Target, a methyltransferase domain-containing protein from a Rhodospirillaceae bacterium: MSFNMFPDYQSLETNTKGEPAKANRSIPDRVKDYGLLDYVTKDSIVLDLGCNRGFFGVFLSPHIQHYLGIDSDKNQIDYGVREIQSCSITNCNLAHQNFKCLNQKFDIILCLAFHIYVDMPMEEFGKCLISMLNPNGHLFLEGHPKGYHLPNSTLNEPESYWKPLTKTLFEQLTLISVKKIKDRELIRPFIHYRK

Starting design, a 91-residue minibinder: MSEESRRNIEAIWDDLKKVADPLSAEDWYDLLLIAAEVIKQANEGTISPSTVRKIADLMNELAVAAARGEFTPELLERVKAESRELLRRAQ

The two are predicted to dock like this:
Amino acid sequence: MSFNMFPDYQSLETNTKGEPAKANRSIPDRVKDYGLLDYVTKDSIVLDLGCNRGFFGVFLSPHIQHYLGIDSDKNQIDYGVREIQSCSITNCNLAHQNFKCLNQKFDIILCLAFHIYVDMPMEEFGKCLISMLNPNGHLFLEGHPKGYHLPNSTLNEPESYWKPLTKTLFEQLTLISVKKIKDRELIRPFIHYRK
Amino acid sequence: MSEESRRNIEAIWDDLKKVADPLSAEDWYDLLLIAAEVIKQANEGTISPSTVRKIADLMNELAVAAARGEFTPELLERVKAESRELLRRAQ
């Protein structure tokens, strides 16, 4: 079994979240930057919104009970399913679907550079995220680099998304940490909340 | 952390909720960074309860100004600068 199932080499393709990719950020580095391993347990149930191929699920699988990844990109989901199977990982499921509020609760929710693709007001999305957290559950929220553009938008900074979302969450969740995450030459806002 | 620090951190949170609307997204994020650093230092025991109280008082100045319609960019920048200095010196 290979321990490096997602090799770290440069990709120039745009990721499924619409960001120009000069090189992929390594999954181990992102896990470290977010502090994820400090908060998962073998009983943790994890939701990954905008999961792509389920990279975090593969990495986290030995440390958690179950991972559910959701992405609207069928090709990435199908690729991720095959990779997960080839690695004999049995506790990671990927679902090809658009986001909708789930009736299930999670101990960990990853919302990493995802929220701008959600087709609902950010206050409503924030309430949905809160409703999907188990008591004492953790939300890891990462935004987009300064100056990021949606393809059909005049916004240089997604203020119509970030502030209303993060304010809604701040009103109901406990603030654990706030960070500026380095992504090579880019800086991403990051907030870790707890229910 | 001490009971005094816990109460003052809760006051910071309550006041941040009151000032979020007039803030730009960048300024809102800056204040969240400050609040998170207070929490971190209080958990580590590297900031005194009196310093936490001083930062809570600065955040309350913003909340009071917002409630009175007296919120200004100059006040915001002073509160950020003084809070950051207090956090730097606590280290």
């Amino acid at each position: 079994m290979s321990f490096n199932m997602f090799p770290d080499y440069q990709s120039l393709e745009t990721n499924t979240k619409g960001e120009p990719a000069k090189a992929n950020r390594s999954i181990p580095d992102r896990v470290k930057d977010y502090g994820l391993l400090d908060y998962v347990t073998k009983d943790s149930i994890v939701l990954d919104l905008g999961c792509n191929r389920g990279f975090f699920g593969v990495f986290l699988s030995p440390h958690i009970q179950h991972y559910l990844g959701i992405d609207s990109d069928k090709n990435q989901i199908d690729y991720g399913v095959r990779e997960i199977q080839s690695c004999s990982i049995t506790n990671c499921n990927l679902a090809h679907q658009n986001f909708k509020c789930l009736n299930q609760k999670f101990d960990i929710i990853l919302c990493l550079a995802f929220h701008i693709y959600v087709d609902m007001p950010m206050e409503e999305f924030g309430k949905c995220l809160i409703s999907m957290l188990n008591p004492n559950g953790h939300l890891f929220l990462e935004g987009h680099p300064k100056g990021y553009h949606l393809p059909n938008s005049t916004l240089n900074e997604p203020e119509s998304y970030w502030k209303p979302l993060t304010k809604t969450l701040f009103e109901q969740l406990t603030l654990i940490s706030v960070k500026k995450i380095k992504d090579r030459e880019l800086i991403r806002p990051f907030i870790h909340y707890r229910k | 952390m001490s009971e005094e620090s816990r109460r003052n951190i809760e006051a910071i949170w309550d006041d941040l909720k009151k000032v979020a609307d007039p803030l730009s997204a960048e300024d809102w994020y800056d204040l969240l960074l400050i609040a998170a650093e207070v929490i971190k230092q209080a958990n580590e025991g590297t900031i005194s309860p009196s310093t936490v109280r001083k930062i809570a008082d600065l955040m309350n100045e913003l909340a009071v100004a917002a409630a009175r319609g007296e919120f200004t960019p100059e006040l915001l920048e002073r509160v950020k600068a003084e809070s950051r200095e207090l956090l730097r010196r606590a280290q």

The site spans a target helix, carrying E159, W162, K163, T166, K167, F170 and E171, and neighbouring strands that include V178, K180 and P189. The binder meets it with helix 1, helix 2 and the loop between them. Throughout, two-digit residue numbers belong to the binder and three-digit numbers to the target.

All structures, and all verdicts on whether binding rises, falls or holds, come from computation rather than measurement. Each step is compared with the baseline, the best design up to that point.

## Step 1: position 16

According to the structural model, changing L to I at position 16 decreases binding to the target. In helix 1, L16 rests against the ring of F170, which I16 only grazes. Contacts from W13 to T174, Y29 to K180 and A36 to S177 also disappear. Isoleucine branches closer to the backbone, probably leaving it poorly shaped to reach the ring.

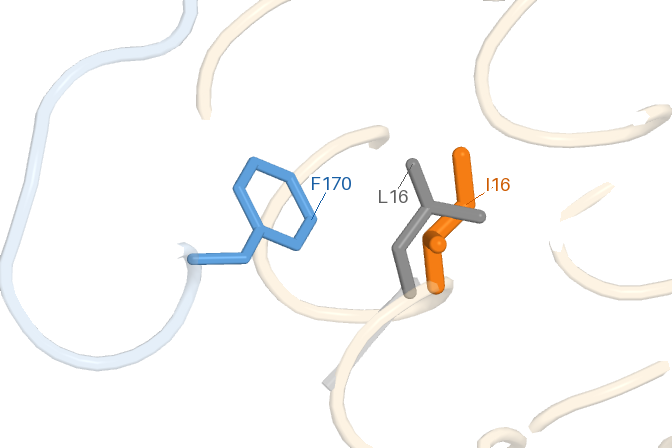
L to I at position 16 beside F170, with the old side chain gray, the new one orange and target residues blue. In every panel, a dashed line is a polar contact in that particular model; a bond that most other predictions lack is treated as absent in the text.

## Step 2: positions 35 and 36

Swapping A to K at both positions 35 and 36 is predicted to leave a much weaker binder. In helix 2, A35 lies at the edge of L175, and A36 sits against S177 and V178. The variant cannot be placed reliably on the target, so its contacts are unknown. Long, charged side chains may suit this largely nonpolar surface badly, but neither change can be blamed individually.

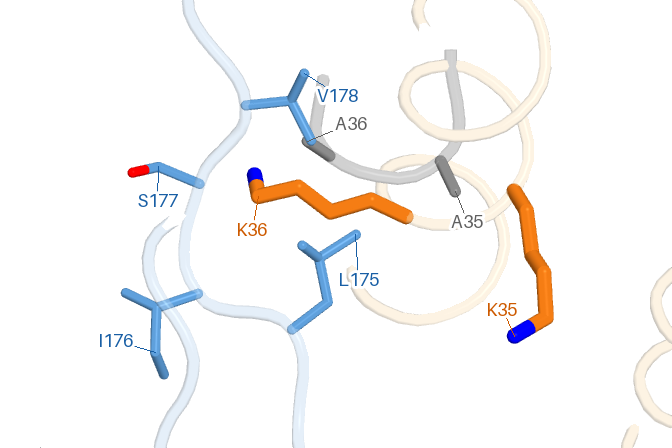
A to K at positions 35 and 36, with target L175, I176, S177 and V178.

## Step 3: position 36

For the variant with A to V at position 36, the computed strength of binding shrinks sharply. V36 keeps V178 and trades S177 for L175, while W13 loses T174 and K17 loses E171. Valine is nonpolar like its new neighbours, so size is the likelier problem: its extra methyl groups may hold helix 2 away from the strand.

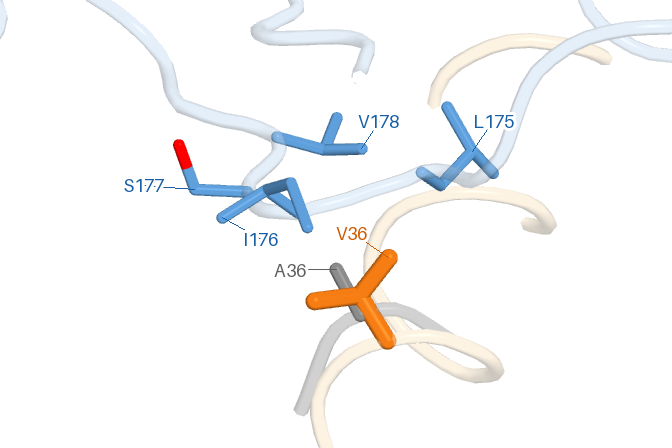
A to V at position 36, with target L175, I176, S177 and V178.

## Step 4: position 32

Between the baseline and the variant with L to S at position 32, the better predicted binder is the baseline, by a wide margin. L32, in helix 2, bridges F170 on the target helix and V178 on the strand. With serine, the model finds no dependable binding arrangement. A short, polar side chain presumably leaves this hydrophobic space unfilled.

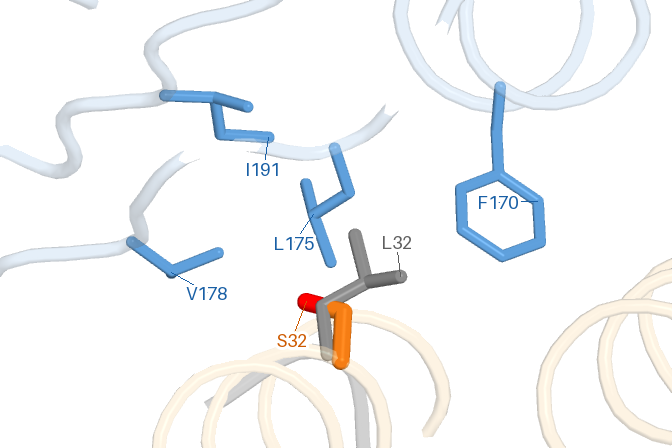
L to S at position 32, overlaid on the earlier design's pose, with target F170, L175, V178 and I191.

## Step 5: position 25

In the model, changing A to G at position 25 leaves binding essentially unaffected. A25, early in helix 2, touches E159, whereas G25 forms a backbone hydrogen bond to that residue. The bond may offset the lost methyl group, or both may contribute little. The baseline keeps alanine.

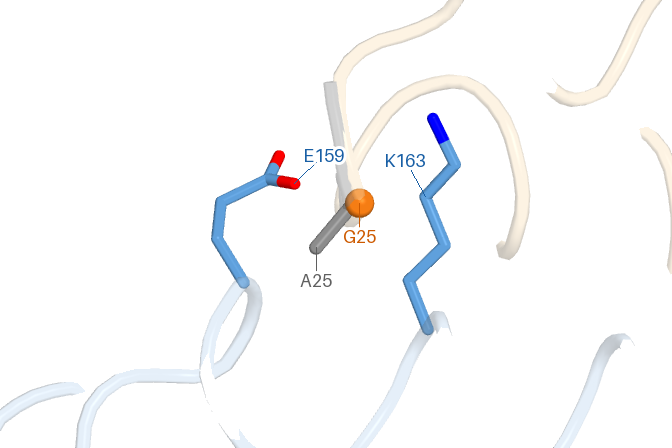
A to G at position 25, with target E159 and K163.

## Step 6: position 36

Swapping A to G at position 36 is expected to give a stronger binder. Where alanine lies against S177 and V178, glycine merely brushes L175 and V178. Further along the interface, A25 gains contact with P158 and K163 and a backbone hydrogen bond to E159, although Y29 loses K180.

Together with the valine result, this suggests that room is tight at position 36 and that removing the side chain lets helix 2 settle more favourably. G36 enters the baseline.

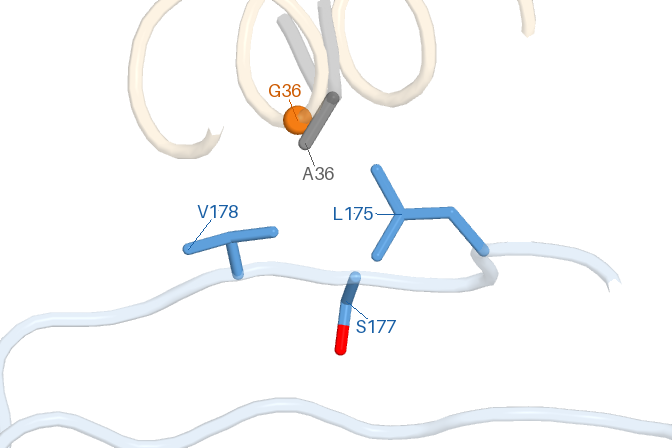
A to G at position 36, with target L175, S177 and V178.

## Step 7: position 23

With L to F at position 23, the predicted strength of binding drops steeply. This loop residue hydrogen-bonds to K163 through its backbone, and F23 keeps that bond. The contacts therefore do not explain the loss. One possibility is that leucine supports the loop's shape in a way the rigid aromatic ring cannot.

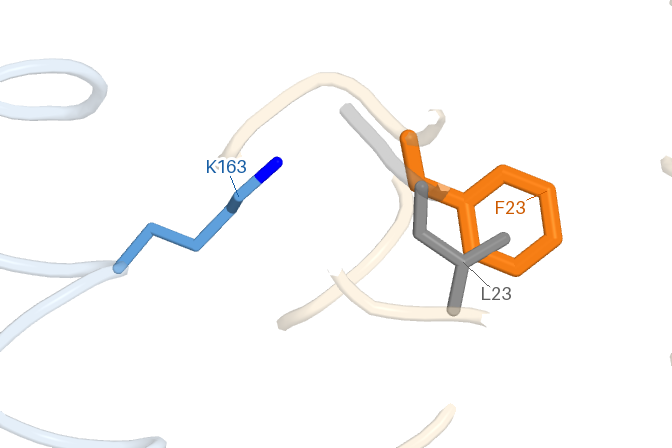
L to F at position 23, with target K163.

## Step 8: position 16

Of the baseline and the variant with L to P at position 16, the model favours the baseline. P16 still meets F170, but other baseline contacts vanish: W13 with L175, K17 with F170, and the salt bridge from E26 to K146. Proline lacks the backbone NH needed for helical hydrogen bonding and may distort helix 1. With the isoleucine result, this suggests that leucine offers a useful combination of reach and helix compatibility.

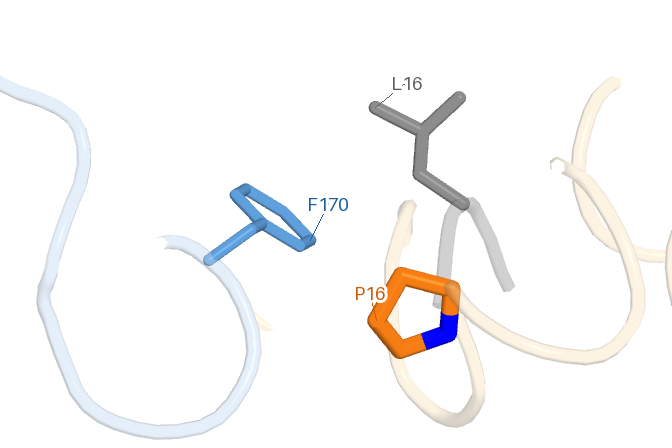
L to P at position 16, with target F170.

## Step 9: position 39

According to the model, changing I to W at position 39 weakens binding. I39, in helix 2, lies against L175, whereas the tryptophan meets I176 instead. Y29 picks up I191, but W13 loses L175, and A25 loses P158 and K163. The large ring appears to shift the binder rather than enlarge the existing hydrophobic patch.

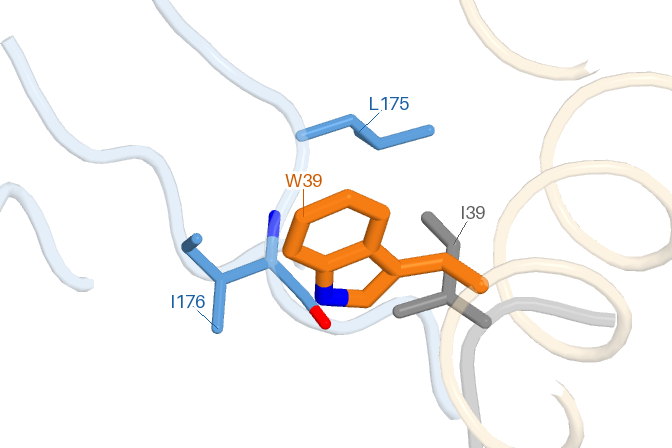
I to W at position 39, with target L175 and I176.

## Step 10: position 13

Swapping W to A at position 13 yields a stronger predicted binder. In helix 1, W13 covers F170, T174 and L175, while A13 retains only F170. Y29 gains I191, and A25 gives up both P158 and its backbone hydrogen bond to E159.

The contacts alone do not account for the improvement. The bulky indole may be slightly too large for this spot, despite the surface it covers. A13 joins G36 in the baseline.

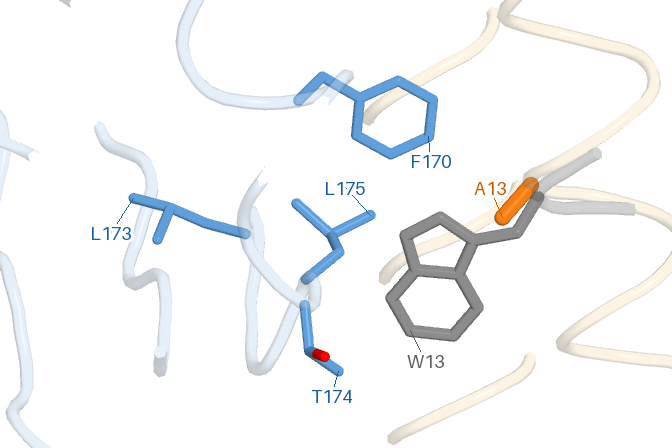
W to A at position 13, with target F170, L173, T174 and L175.

## Step 11: position 13

For the variant with A to I at position 13, the modelled strength of binding persists. I13 keeps F170 and also reaches L175, without a clear benefit. The position evidently accepts a medium-sized aliphatic group, so any difficulty with tryptophan probably reflects its greater bulk or flat shape. Alanine stays.

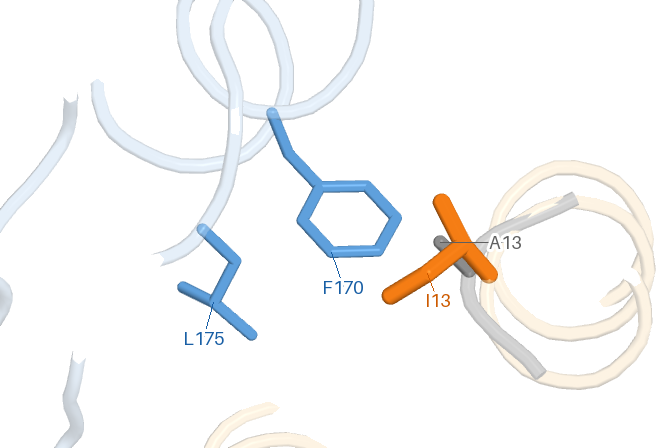
A to I at position 13, with target F170 and L175.

## Step 12: position 28

Between the baseline and the variant with W to F at position 28, neither is clearly the better predicted binder. W28, in helix 2, lies along K163, K167 and F170 and hydrogen-bonds to T166. F28 keeps K167 and F170 but loses K163 and, having no ring nitrogen, the hydrogen bond. Those lost interactions seem dispensable. The baseline retains tryptophan.

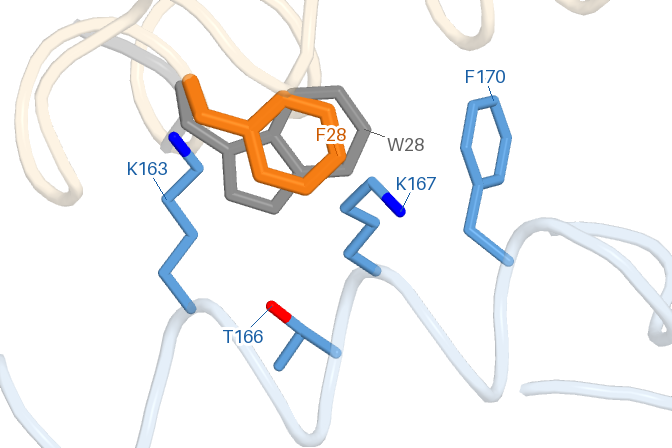
W to F at position 28, with target K163, T166, K167 and F170.

## Step 13: position 32

In the structural model, changing L to Y at position 32 greatly decreases binding. Y32 keeps leucine's contacts with F170 and V178, extends to T166, L175 and I191, and hydrogen-bonds to Y193 and the T166 backbone.

These added contacts do not explain the loss. The ring may crowd the space, or its hydroxyl may be costly to bury. Since serine also fares badly, the position appears to need a nonpolar side chain of about leucine's size.

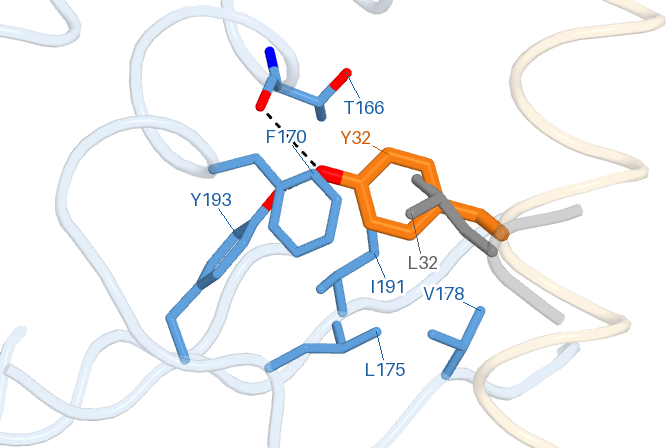
L to Y at position 32, with target T166, F170, L175, V178, I191 and Y193.

## Step 14: position 23

Swapping L to K at position 23 is expected to leave a weaker binder. The backbone hydrogen bond to K163 gives way to a marginal contact. A20 also loses its backbone bond to K163 and its contact with K167, and the salt bridge from D21 to K167 breaks.

Repulsion from the target's lysines may contribute. However, uncharged phenylalanine is also unfavourable here, so leucine's role in shaping the loop is the more general, though tentative, explanation.

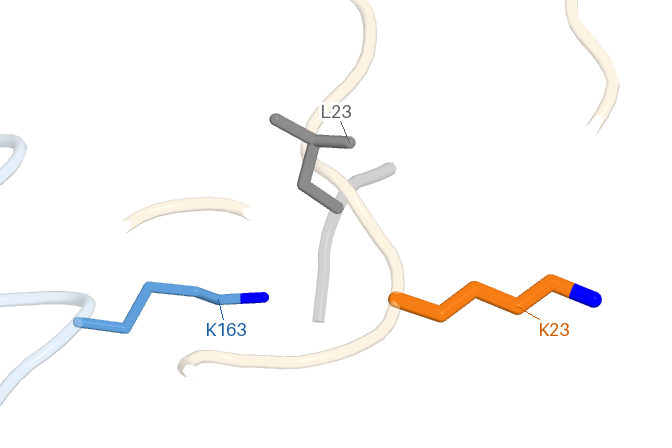
L to K at position 23, with target K163.

## Step 15: position 20

With A to E at position 20, the computed strength of binding falls. At the end of helix 1, E20 preserves alanine's backbone hydrogen bond to K163 and its contact with K167, and adds a salt bridge to K167. A25 regains its backbone bond to E159, but W28 loses K167 and Y29 loses I191. Because K167 already pairs with D21 in the baseline, another acid may add little while disturbing the nearby packing.

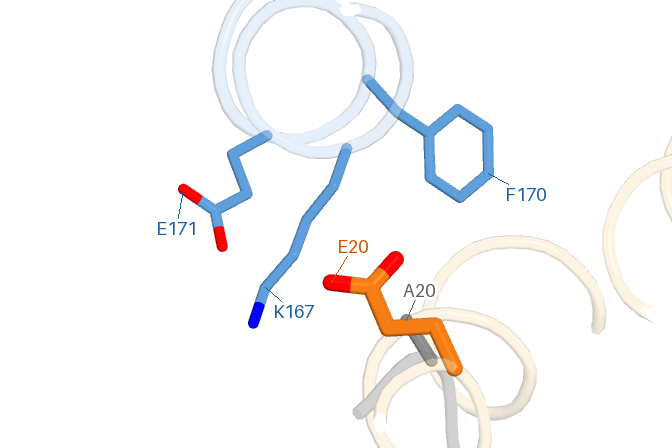
A to E at position 20, with target K167, F170 and E171.

## Step 16: position 28

Of the baseline and the variant with W to D at position 28, the model prefers neither. D28 touches only K163, giving up T166, K167 and F170. Elsewhere, L16 loses F170, K17 loses E171 and A20 loses K167, while K17 gains a hydrogen bond to the F170 backbone.

The contacts offer little explanation for this tolerance, although a negative charge near K163 and K167 may compensate. Neither the indole nor an aromatic ring appears essential here. W28 remains.

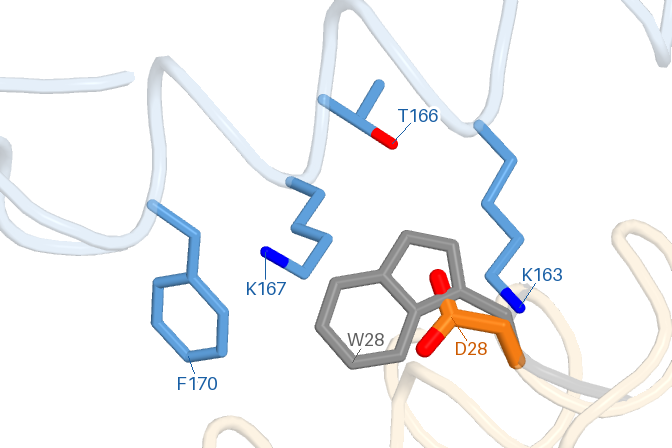
W to D at position 28, with target K163, T166, K167 and F170.

## Step 17: positions 29 and 35

According to the model, changing Y to F at position 29 together with A to H at position 35 increases binding. Both lie in helix 2. F29 keeps tyrosine's contacts with W162, V178, P189 and I191 and adds K180, but forfeits the hydrogen bonds to the K179 and F190 backbone. H35 lies against F170 and L175, where alanine only skims L175.

Phenylalanine may suit a mostly nonpolar pocket, and histidine may fill an open space. Neither is tested alone, so the gain belongs to the pair, and both are carried forward.

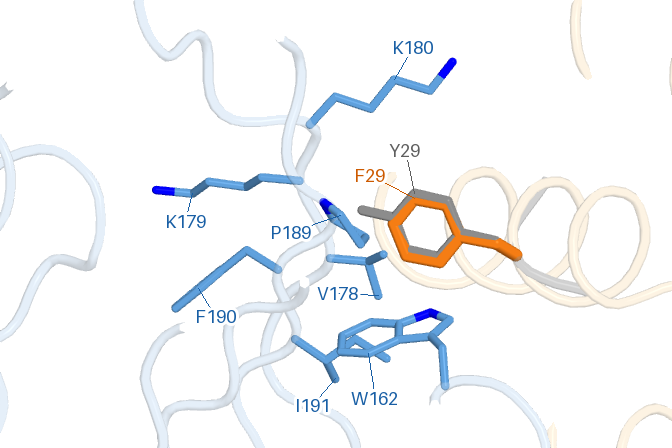
Y to F at position 29, with target W162, V178, K179, K180, P189, F190 and I191.

## The resulting design

The best design overall carries W to A at position 13, Y to F at position 29, A to H at position 35 and A to G at position 36. It is predicted to bind far better than the starting design, and its interface is modelled with confidence.

Final sequence: MSEESRRNIEAIADDLKKVADPLSAEDWFDLLLIHGEVIKQANEGTISPSTVRKIADLMNELAVAAARGEFTPELLERVKAESRELLRRAQ

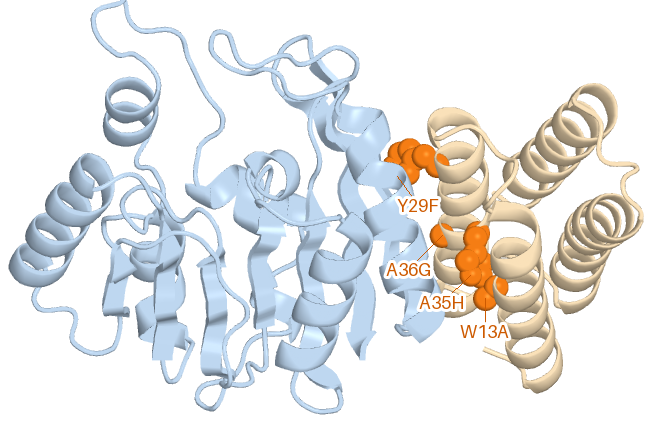
The final complex, with the target pale blue, the binder pale orange and side chains that differ from the start shown as orange spheres.

## What the target asks of a binder

The predictions favour closely fitted hydrophobic side chains around target F170, L175 and V178. Leucine is preferred at binder positions 32 and 16, and isoleucine over tryptophan at 39. Phenylalanine at 29, facing W162, P189 and I191, is favoured in combination with histidine at 35. Position 36 does best as glycine, and position 13 as alanine or isoleucine.

At the polar edge, the binder backbone at positions 20, 21 and 23 holds K163, with alanine preferred at 20 and leucine at 23. Salt bridges from D21 to K167 and E26 to K146 complete this edge, though neither position is varied. Positions 25 and 28 tolerate the changes tried.

The predictions argue against bulk at 13, 36 and 39, serine or tyrosine at 32, isoleucine or proline at 16, phenylalanine or lysine at 23, glutamate at 20, and paired lysines at 35 and 36. On this surface, side-chain fit is a better guide to predicted binding than added contacts or hydrogen bonds.